# Substitutions in a nanobody against a glutathione S-transferase domain protein

The target is a glutathione S-transferase domain protein from Actinomycetes, possibly one domain of a longer chain. The site spans helices, strands and loops, and the binder, a nanobody, meets it with all three CDR loops.

Target sequence: MIFHLAFVADWDAAQAPGEYTVSTRGASLADVGFIHCSTAEQWRGVRERFYADVLAADLVLLSIDPTGLDVRHEPPAPGAEELFPHLYGPLPVSAVTGTAPVE

Starting nanobody: QVQLQESGGGSVQAGGSLRLSCVASGSIVLVLSMDWYRQAPGKQRELVAGIYIGGTAFYGDFVKGRFTISRDNAKNTVYLQMDSLKPEDTAVYYCAALVILRGGREERYWGHGTQVTVSS

Backbone model:
Amino acid sequence: MIFHLAFVADWDAAQAPGEYTVSTRGASLADVGFIHCSTAEQWRGVRERFYADVLAADLVLLSIDPTGLDVRHEPPAPGAEELFPHLYGPLPVSAVTGTAPVE
Amino acid sequence: QVQLQESGGGSVQAGGSLRLSCVASGSIVLVLSMDWYRQAPGKQRELVAGIYIGGTAFYGDFVKGRFTISRDNAKNTVYLQMDSLKPEDTAVYYCAALVILRGGREERYWGHGTQVTVSS
């Protein structure tokens, strides 16, 4: 199980096409090359560091089943020790097993 | 590629103030964080302050409320307001940034540094 912090508007927009294509802070999958995701232990730190200025009501936490997805656990930069799950490709809405509000 | 350009360094008497600026430019998708480090002669480089794209700031212990970091995300610019300066603040101050590049992963870049000299 991996997680992604999504803007509510981006998650809502993904429903009709059936695919979510947004990475960190609204940067597109096309620009970044992957969707940045988190483990259960990592997502709160990401919220605190990179989304502190975003109202909780404007965020939603996506729970993602990685089965069949191209997920690679990679460092954010060369030489970094902490690995993050990077999804190389669109996130099918059907792979999202749950959503949760963010504090 | 990506360049970081510091400005605002110089000489000031103890008790004075300086405001450092750093601009990140190049092929950047996002600037996730911008930081200031300093290095005095004979010492290791040390963190002064950092700020994440969401506005959360953190400071080195020696700062003790004397410095304030801020950023302008639209300009990819970070500022360090340095008040109540002491001779021991004399150092080269370096800007650092963690960025996301187009088609790439996160990368850390450093500026060339700007000299701050505080005389008694």
């Amino acid at each position: 199980m991996i997680f992604h912090l999504a803007f509510v508007a981006d998650w809502d927009a993904a429903q009709a096409p059936g695919e979510y294509t947004v990475s960190t802070r609204g940067a597109s999958l096309a620009d970044v090359g992957f969707i940045h995701c988190s483990t259960a232990e990592q997502w709160r730190g990401v919220r605190e560091r990179f989304y502190a200025d975003v109202l909780a009501a404007d965020l939603v936490l996506l729970s993602i089943d990685p089965t069949g997805l191209d997920v690679r656990h990679e460092p954010p930069a060369p030489g970094a020790e902490e690995l993050f799950p990077h999804l190389y490709g669109p996130l099918p809405v059907s792979a999202v097993t749950g959503t949760a509000p963010v504090e | 590629q990506v360049q970081l350009q510091e400005s605002g360094g110089g000489s000031v008497q103890a008790g004075g103030s300086l405001r450092l600026s750093c601009v990140a430019s190049g092929s950047i998708v996002l600037v996730l964080s911008m930081d200031w480090y300093r290095q005095a002669p004979g010492k290791q480089r040390e963190l002064v302050a950092g700020i994440y794209i969401g506005g959360t700031a953190f400071y080195g212990d020696f700062v003790k409320g004397r410095f304030t970091i801020s950023r302008d995300n639209a300009k990819n610019t970070v500022y360090l307001q340095m008040d109540s300066l002491k001779p021991e603040d004399t150092a080269v101050y370096y800007c650092a940034a963690l960025v996301i590049l187009r088609g790439g992963r996160e990368e850390r870049y450093w500026g060339h540094g700007t000299q701050v000299t505080v005389s008694s």

Every structure here is computed, as is every verdict on whether binding rises, falls or holds. Numbering runs sequentially along each chain, without an antibody scheme. Each round alters the incumbent, the best binder so far.

## Round 1: tyrosine 52 to methionine, leucine 101 to phenylalanine

The binder's Tyr52, in CDR2, rests against target Arg49 and Phe50, while Leu101 in CDR3 has no lasting contact. What would you anticipate from these substitutions?

Prediction: A decline in binding. The variant cannot be placed reliably. Losing the aromatic ring at 52 may matter, but either substitution could be responsible.

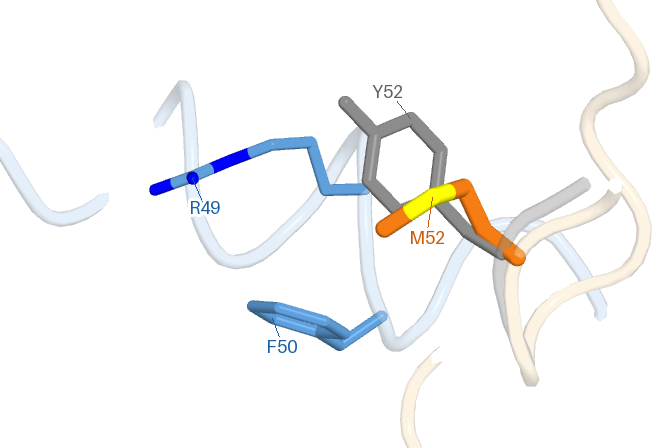
Tyrosine 52 to methionine beside target Arg49 and Phe50, with the old side chain gray, the new one orange and target residues blue. The close-ups each come from a single predicted structure, whose polar contacts are dashed; the text follows the consensus of the predictions, so the two can differ.

## Round 2: valine 29 to arginine, leucine 30 to histidine

In CDR1, Val29 lies against target Asp31, and Leu30 against target Thr24 and Ala27. Is this pair good or bad for binding?

Prediction: Very bad. No dependable pose emerges. Both replacements are larger and more polar, which may spoil a close fit.

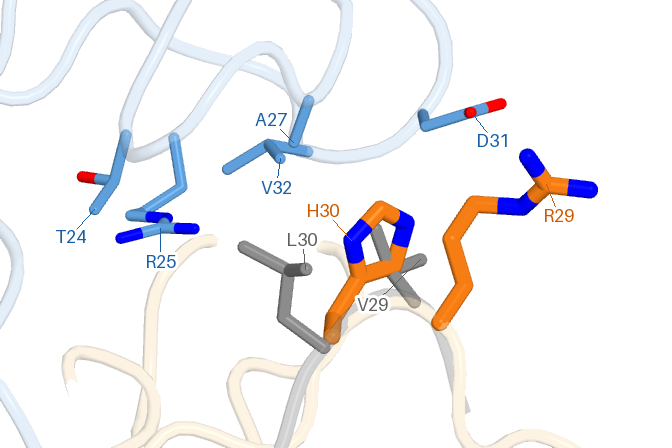
Valine 29 to arginine and leucine 30 to histidine, near target Thr24, Ala27 and Asp31.

## Round 3: glycine 103 to aspartate

Gly103 in CDR3 makes a backbone-to-backbone hydrogen bond with target Asp31. A colleague thinks aspartate here would weaken binding. Do you agree?

Prediction: Yes, binding weakens. The pose becomes uncertain, plausibly because the new negative charge is repelled by the target's aspartate.

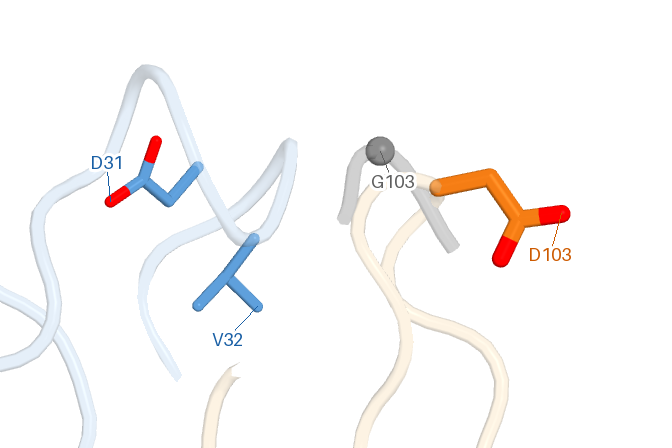
Glycine 103 to aspartate, near target Asp31 and Val32.

## Round 4: glycine 54 to tyrosine, isoleucine 100 to valine

Gly54 in CDR2 hydrogen-bonds to target Asp53, backbone to backbone. Ile100 in CDR3 has no regular partner. Does this version improve on the incumbent?

Prediction: No, binding declines. Its placement is unclear. Tyrosine may crowd the backbone pairing, though valine could also contribute.

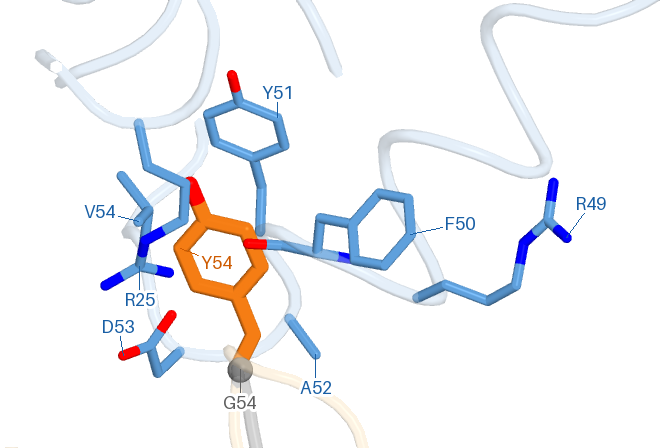
Glycine 54 to tyrosine, laid onto the earlier pose near target Arg49 and Asp53.

## Round 5: valine 29 to isoleucine, glutamate 106 to phenylalanine

The binder's Val29 touches target Asp31. Glu106 in CDR3 leans on target Pro76 and shares a backbone hydrogen bond with it. What outcome would you expect?

Prediction: Essentially no change, so the incumbent stays. Ile29 and Phe106 preserve those contacts, and Phe106 also reaches target Ala77. Glutamate's charge appears dispensable.

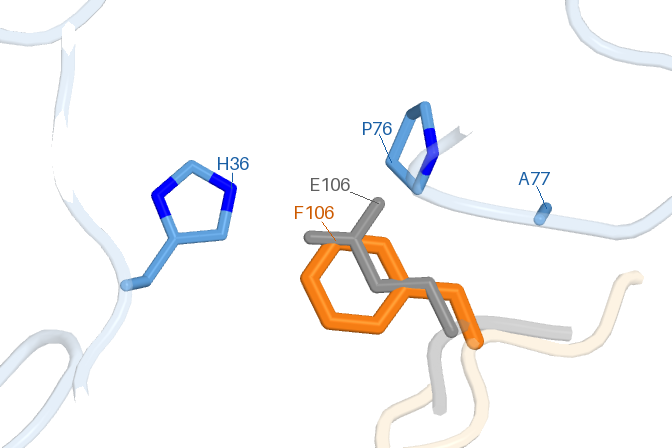
Glutamate 106 to phenylalanine, near target Pro76 and Ala77.

## Round 6: leucine 30 to serine, arginine 105 to tyrosine

The binder's Leu30 covers target Thr24 and Ala27, while Arg105 in CDR3 only grazes target Pro76. Do these substitutions help or harm binding?

Prediction: They harm it. No trustworthy pose results. Serine gives up nonpolar surface and tyrosine removes a positive charge, and either might be costly.

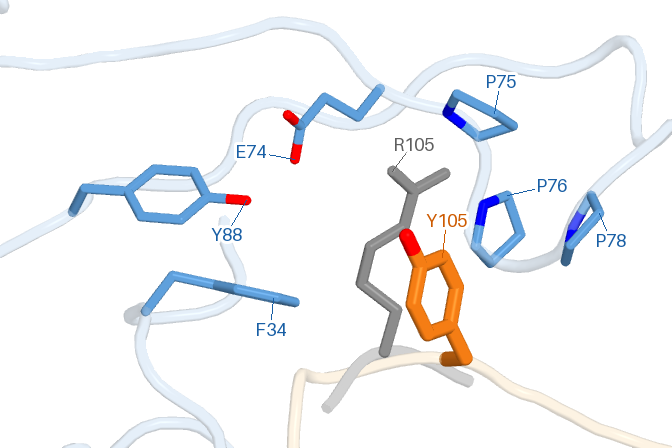
Arginine 105 to tyrosine, near target Phe34, Glu74 and Pro76.

## Round 7: serine 33 to glutamate, arginine 105 to lysine

Ser33 in CDR1 makes no consistent contact, and the binder's Arg105 brushes target Pro76. Is a colleague right to expect poorer binding from this pair?

Prediction: No, it binds more strongly and becomes the incumbent. Neither new residue holds a lasting contact, so the contacts leave the gain unexplained.

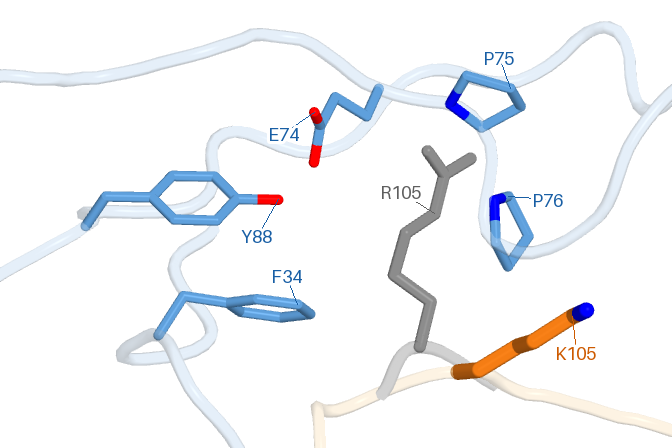
Arginine 105 to lysine, near target Glu74, Pro76 and Tyr88.

## Round 8: glycine 54 to histidine, glycine 104 to proline

These binder glycines make backbone hydrogen bonds, Gly54 with target Asp53 and Gly104 in CDR3 with target Val32. Does replacing both improve binding?

Prediction: No, it falls sharply. The binder has no convincing placement. Histidine may crowd CDR2, and proline, which restricts the backbone and lacks an amide hydrogen, may distort CDR3.

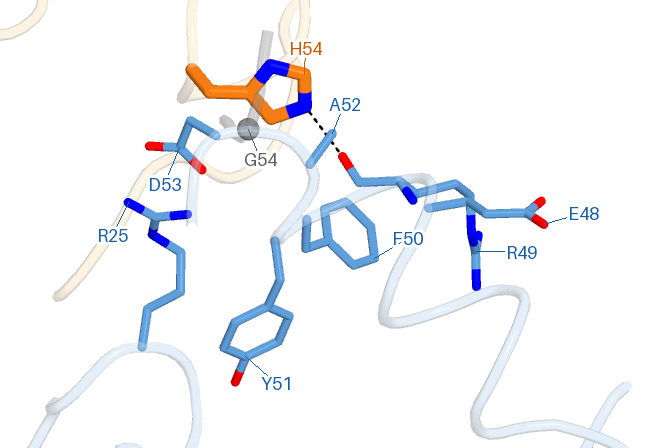
Glycine 54 to histidine, near target Arg49 and Asp53.

## Round 9: glycine 104 to threonine

The binder's Gly104 still has its backbone bond to target Val32. What would you anticipate from threonine here?

Prediction: About the same binding, so the substitution is not kept. Thr104 merely skims Val32, but binder Arg102 settles against target Asp31, and binder Lys105 gains a salt bridge with target Glu74. These gains may offset the lost bond.

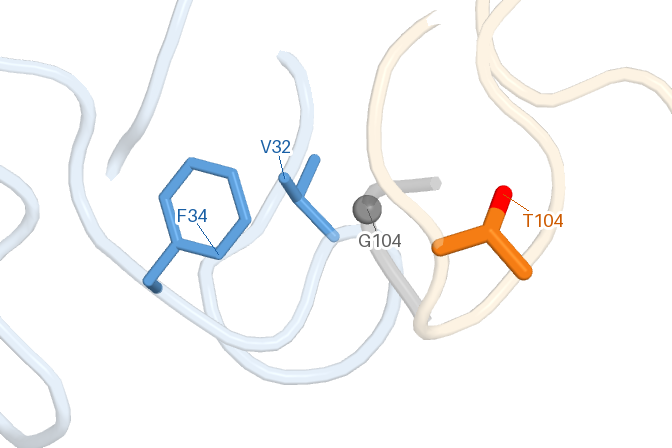
Glycine 104 to threonine, near target Val32 and Phe34.

## Round 10: tyrosine 52 to lysine, glycine 103 to leucine

The binder's Tyr52 rests on target Arg49, and Gly103 bonds to the backbone of target Asp31. Are these substitutions good or bad for binding?

Prediction: Very bad. The pose is unresolved. Lysine beside the target's arginine suggests charge repulsion, although leucine's share is unknown.

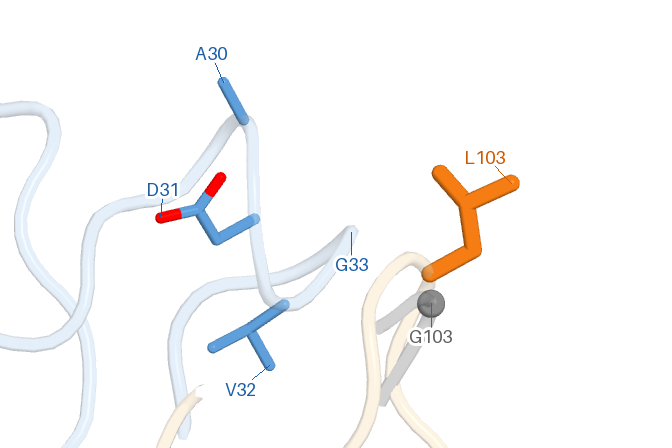
Glycine 103 to leucine, near target Asp31 and Val32.

## Round 11: valine 29 to arginine, isoleucine 100 to asparagine

The binder's Val29 sits against target Asp31, while Ile100 lacks a stable contact. A colleague expects this variant to bind more poorly. What is your opinion?

Prediction: Your colleague is right, by a wide margin. No reliable pose appears. Both pairs containing Arg29 fare badly, hinting that it fits poorly despite the nearby negative charge, but it is never tested alone.

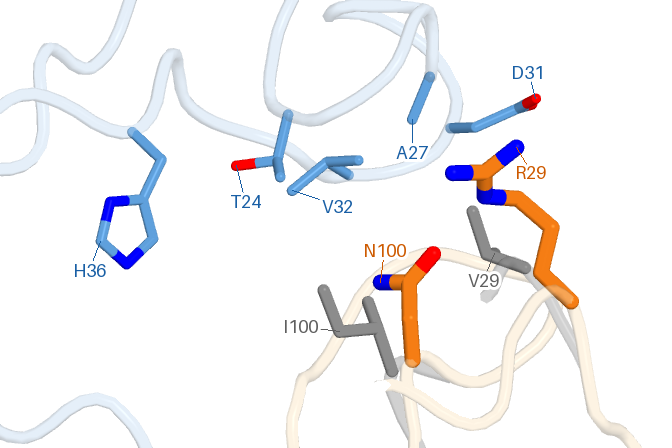
Valine 29 to arginine and isoleucine 100 to asparagine, near target Asp31, Val32 and His36.

## Round 12: glycine 103 to tyrosine

The binder's Gly103 meets target Asp31 through its backbone. Does tyrosine here improve binding?

Prediction: No, binding is on a par, and the incumbent stays. Tyr103 retains the hydrogen bond. There seems to be room for a ring, so aspartate's decline probably reflects charge more than size.

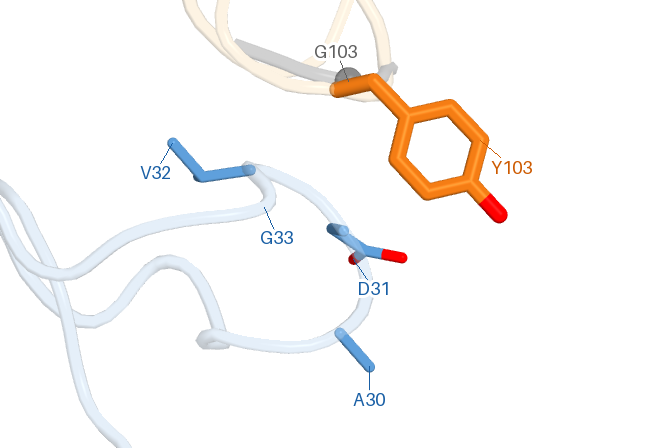
Glycine 103 to tyrosine, near target Asp31 and Val32.

## Round 13: leucine 98 to threonine, arginine 108 to glutamate

Neither Leu98 nor Arg108, near the two ends of CDR3, keeps in touch with the target. What would you expect from replacing both?

Prediction: An improvement, giving a new incumbent. The new residues also stay off the target, but binder Lys105 now lies against target Phe34 and forms a salt bridge with target Glu74. Binder Gly104 loses its bond to target Val32. The pair may act indirectly by reshaping the loop.

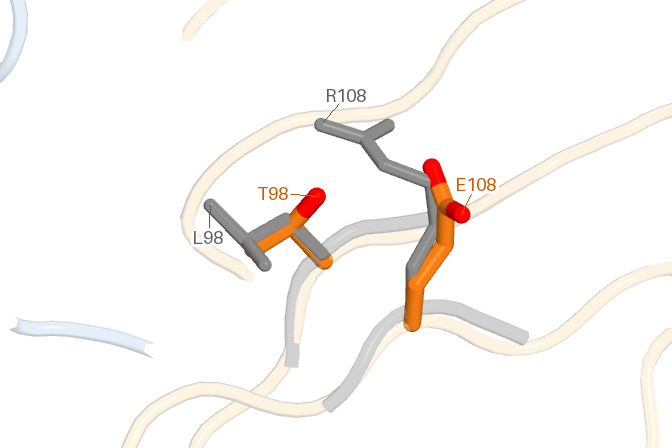
Leucine 98 to threonine and arginine 108 to glutamate, with no target residue close enough to draw.

## Round 14: glycine 54 to glutamine, arginine 102 to lysine

The binder's Gly54 bonds to the backbone of target Asp53. Arg102 in CDR3 presses against target Asp31 and forms a salt bridge with it. Is this pair helpful or harmful?

Prediction: Very harmful to binding. The variant cannot be positioned with confidence. Glutamine may crowd CDR2, or lysine may be a poor stand-in for arginine's broad, flat charged group.

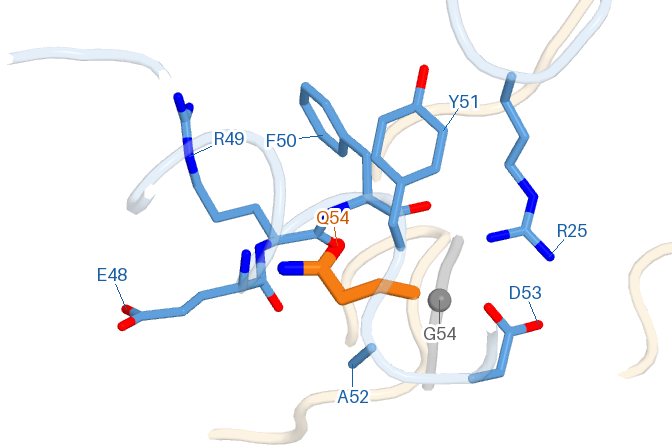
Glycine 54 to glutamine, laid onto the earlier pose near target Arg49 and Asp53.

## Round 15: leucine 32 to tyrosine, glutamate 106 to isoleucine

Leu32 in CDR1 touches target Phe50. The binder's Glu106 lies along target Pro76 and Ala77, with a backbone bond to Pro76. Would this variant bind more poorly, as a colleague suspects?

Prediction: Yes, far more poorly. Tyr32 still meets Phe50, and Ile106 extends to target Pro78 but loses the backbone bond. Binder Gly104 regains its bond to target Val32, while Lys105 leaves target Phe34 and Glu74. The lost bond and salt bridge may explain the drop, though neither substitution can be singled out.

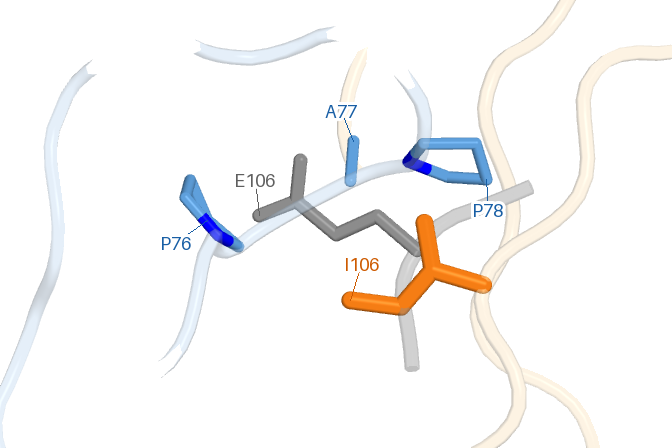
Glutamate 106 to isoleucine, near target Pro76, Ala77 and Pro78.

## Round 16: leucine 30 to phenylalanine

The binder's Leu30 nestles against target Thr24 and Ala27. Does phenylalanine improve on it?

Prediction: No, binding declines steeply. Phe30 touches the same residues, but binder Lys105 again loses target Phe34 and Glu74 as Gly104 rebonds to target Val32. The larger ring may shift the whole binder, suggesting that shape matters here as well as hydrophobicity.

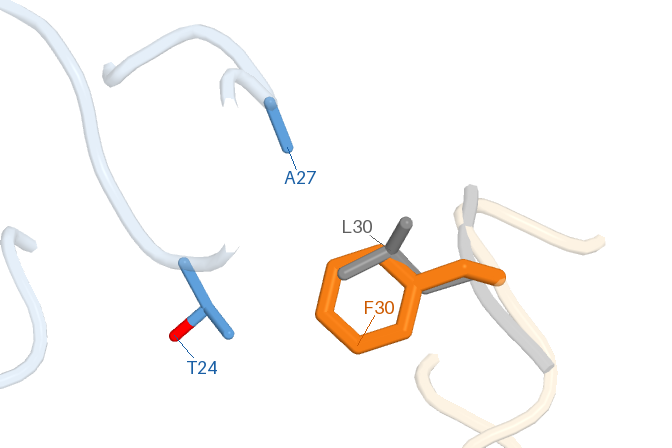
Leucine 30 to phenylalanine, near target Thr24 and Ala27.

## Round 17: glycine 104 to threonine

In this incumbent, Gly104 only lightly touches target Val32 and Phe34. What would you anticipate from threonine now?

Prediction: An improvement, and the substitution is kept. Thr104 makes the same faint contacts, while binder Lys105 gains a hydrogen bond to target Tyr88 and binder Ile100 loses a contact with target Val32. Unlike in round 9, there is no backbone bond at 104 to give up, which may let threonine help by steadying the loop.

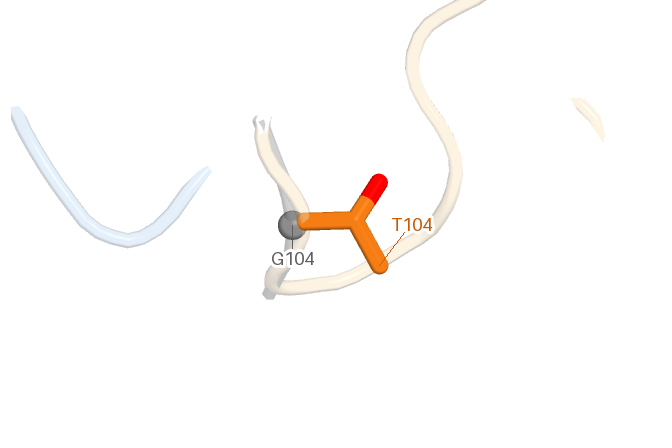
Glycine 104 to threonine, with no target residue close enough to draw.

## What this target wants from a binder

The best design carries serine 33 to glutamate, leucine 98 to threonine, glycine 104 to threonine, arginine 105 to lysine and arginine 108 to glutamate. It is predicted to bind far better than the start, with moderate confidence in the modelled interface.

Final nanobody: QVQLQESGGGSVQAGGSLRLSCVASGSIVLVLEMDWYRQAPGKQRELVAGIYIGGTAFYGDFVKGRFTISRDNAKNTVYLQMDSLKPEDTAVYYCAATVILRGTKEEEYWGHGTQVTVSS

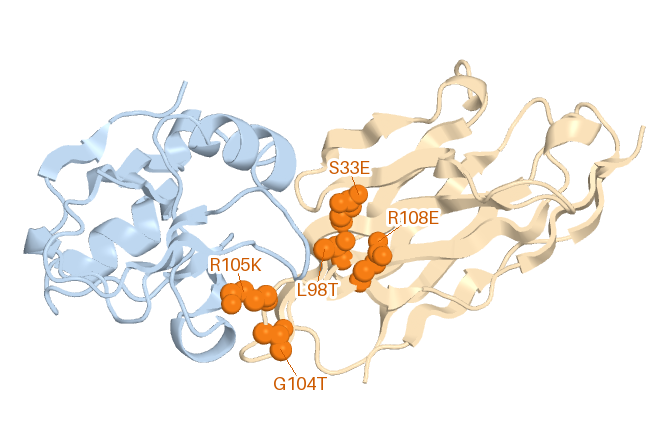
The final complex, with the target pale blue, the binder pale orange and side chains that differ from the start as orange spheres.

In CDR1, the predictions favor aliphatic side chains: valine or isoleucine at 29 against target Asp31, leucine at 30 against target Thr24 and Ala27, and leucine at 32 against target Phe50. In CDR2, they favor keeping Tyr52 on target Arg49 and Gly54 bonded to the target backbone at Arg49 and Asp53, although both are only replaced in pairs. The binder's untested Ile53 touches target Arg25 and Phe50, and its untested Thr56 bonds to the backbone of target Glu48.

In CDR3, the favored design pairs positive charges with the target's acids: Arg102 with Asp31, and Lys105 with Glu74. Lys105 also meets target Phe34, His86 and Tyr88, apparently helped by neighboring substitutions that scarcely touch the target. Binder positions 103 and 106 supply backbone bonds to target Asp31 and Pro76, and each tolerates an aromatic ring.

The predictions argue most directly against phenylalanine at binder position 30 and aspartate at 103. On paired evidence alone, they also discourage arginine at 29, polar residues at 30, lysine at 52, bulk at 54 and proline at 104.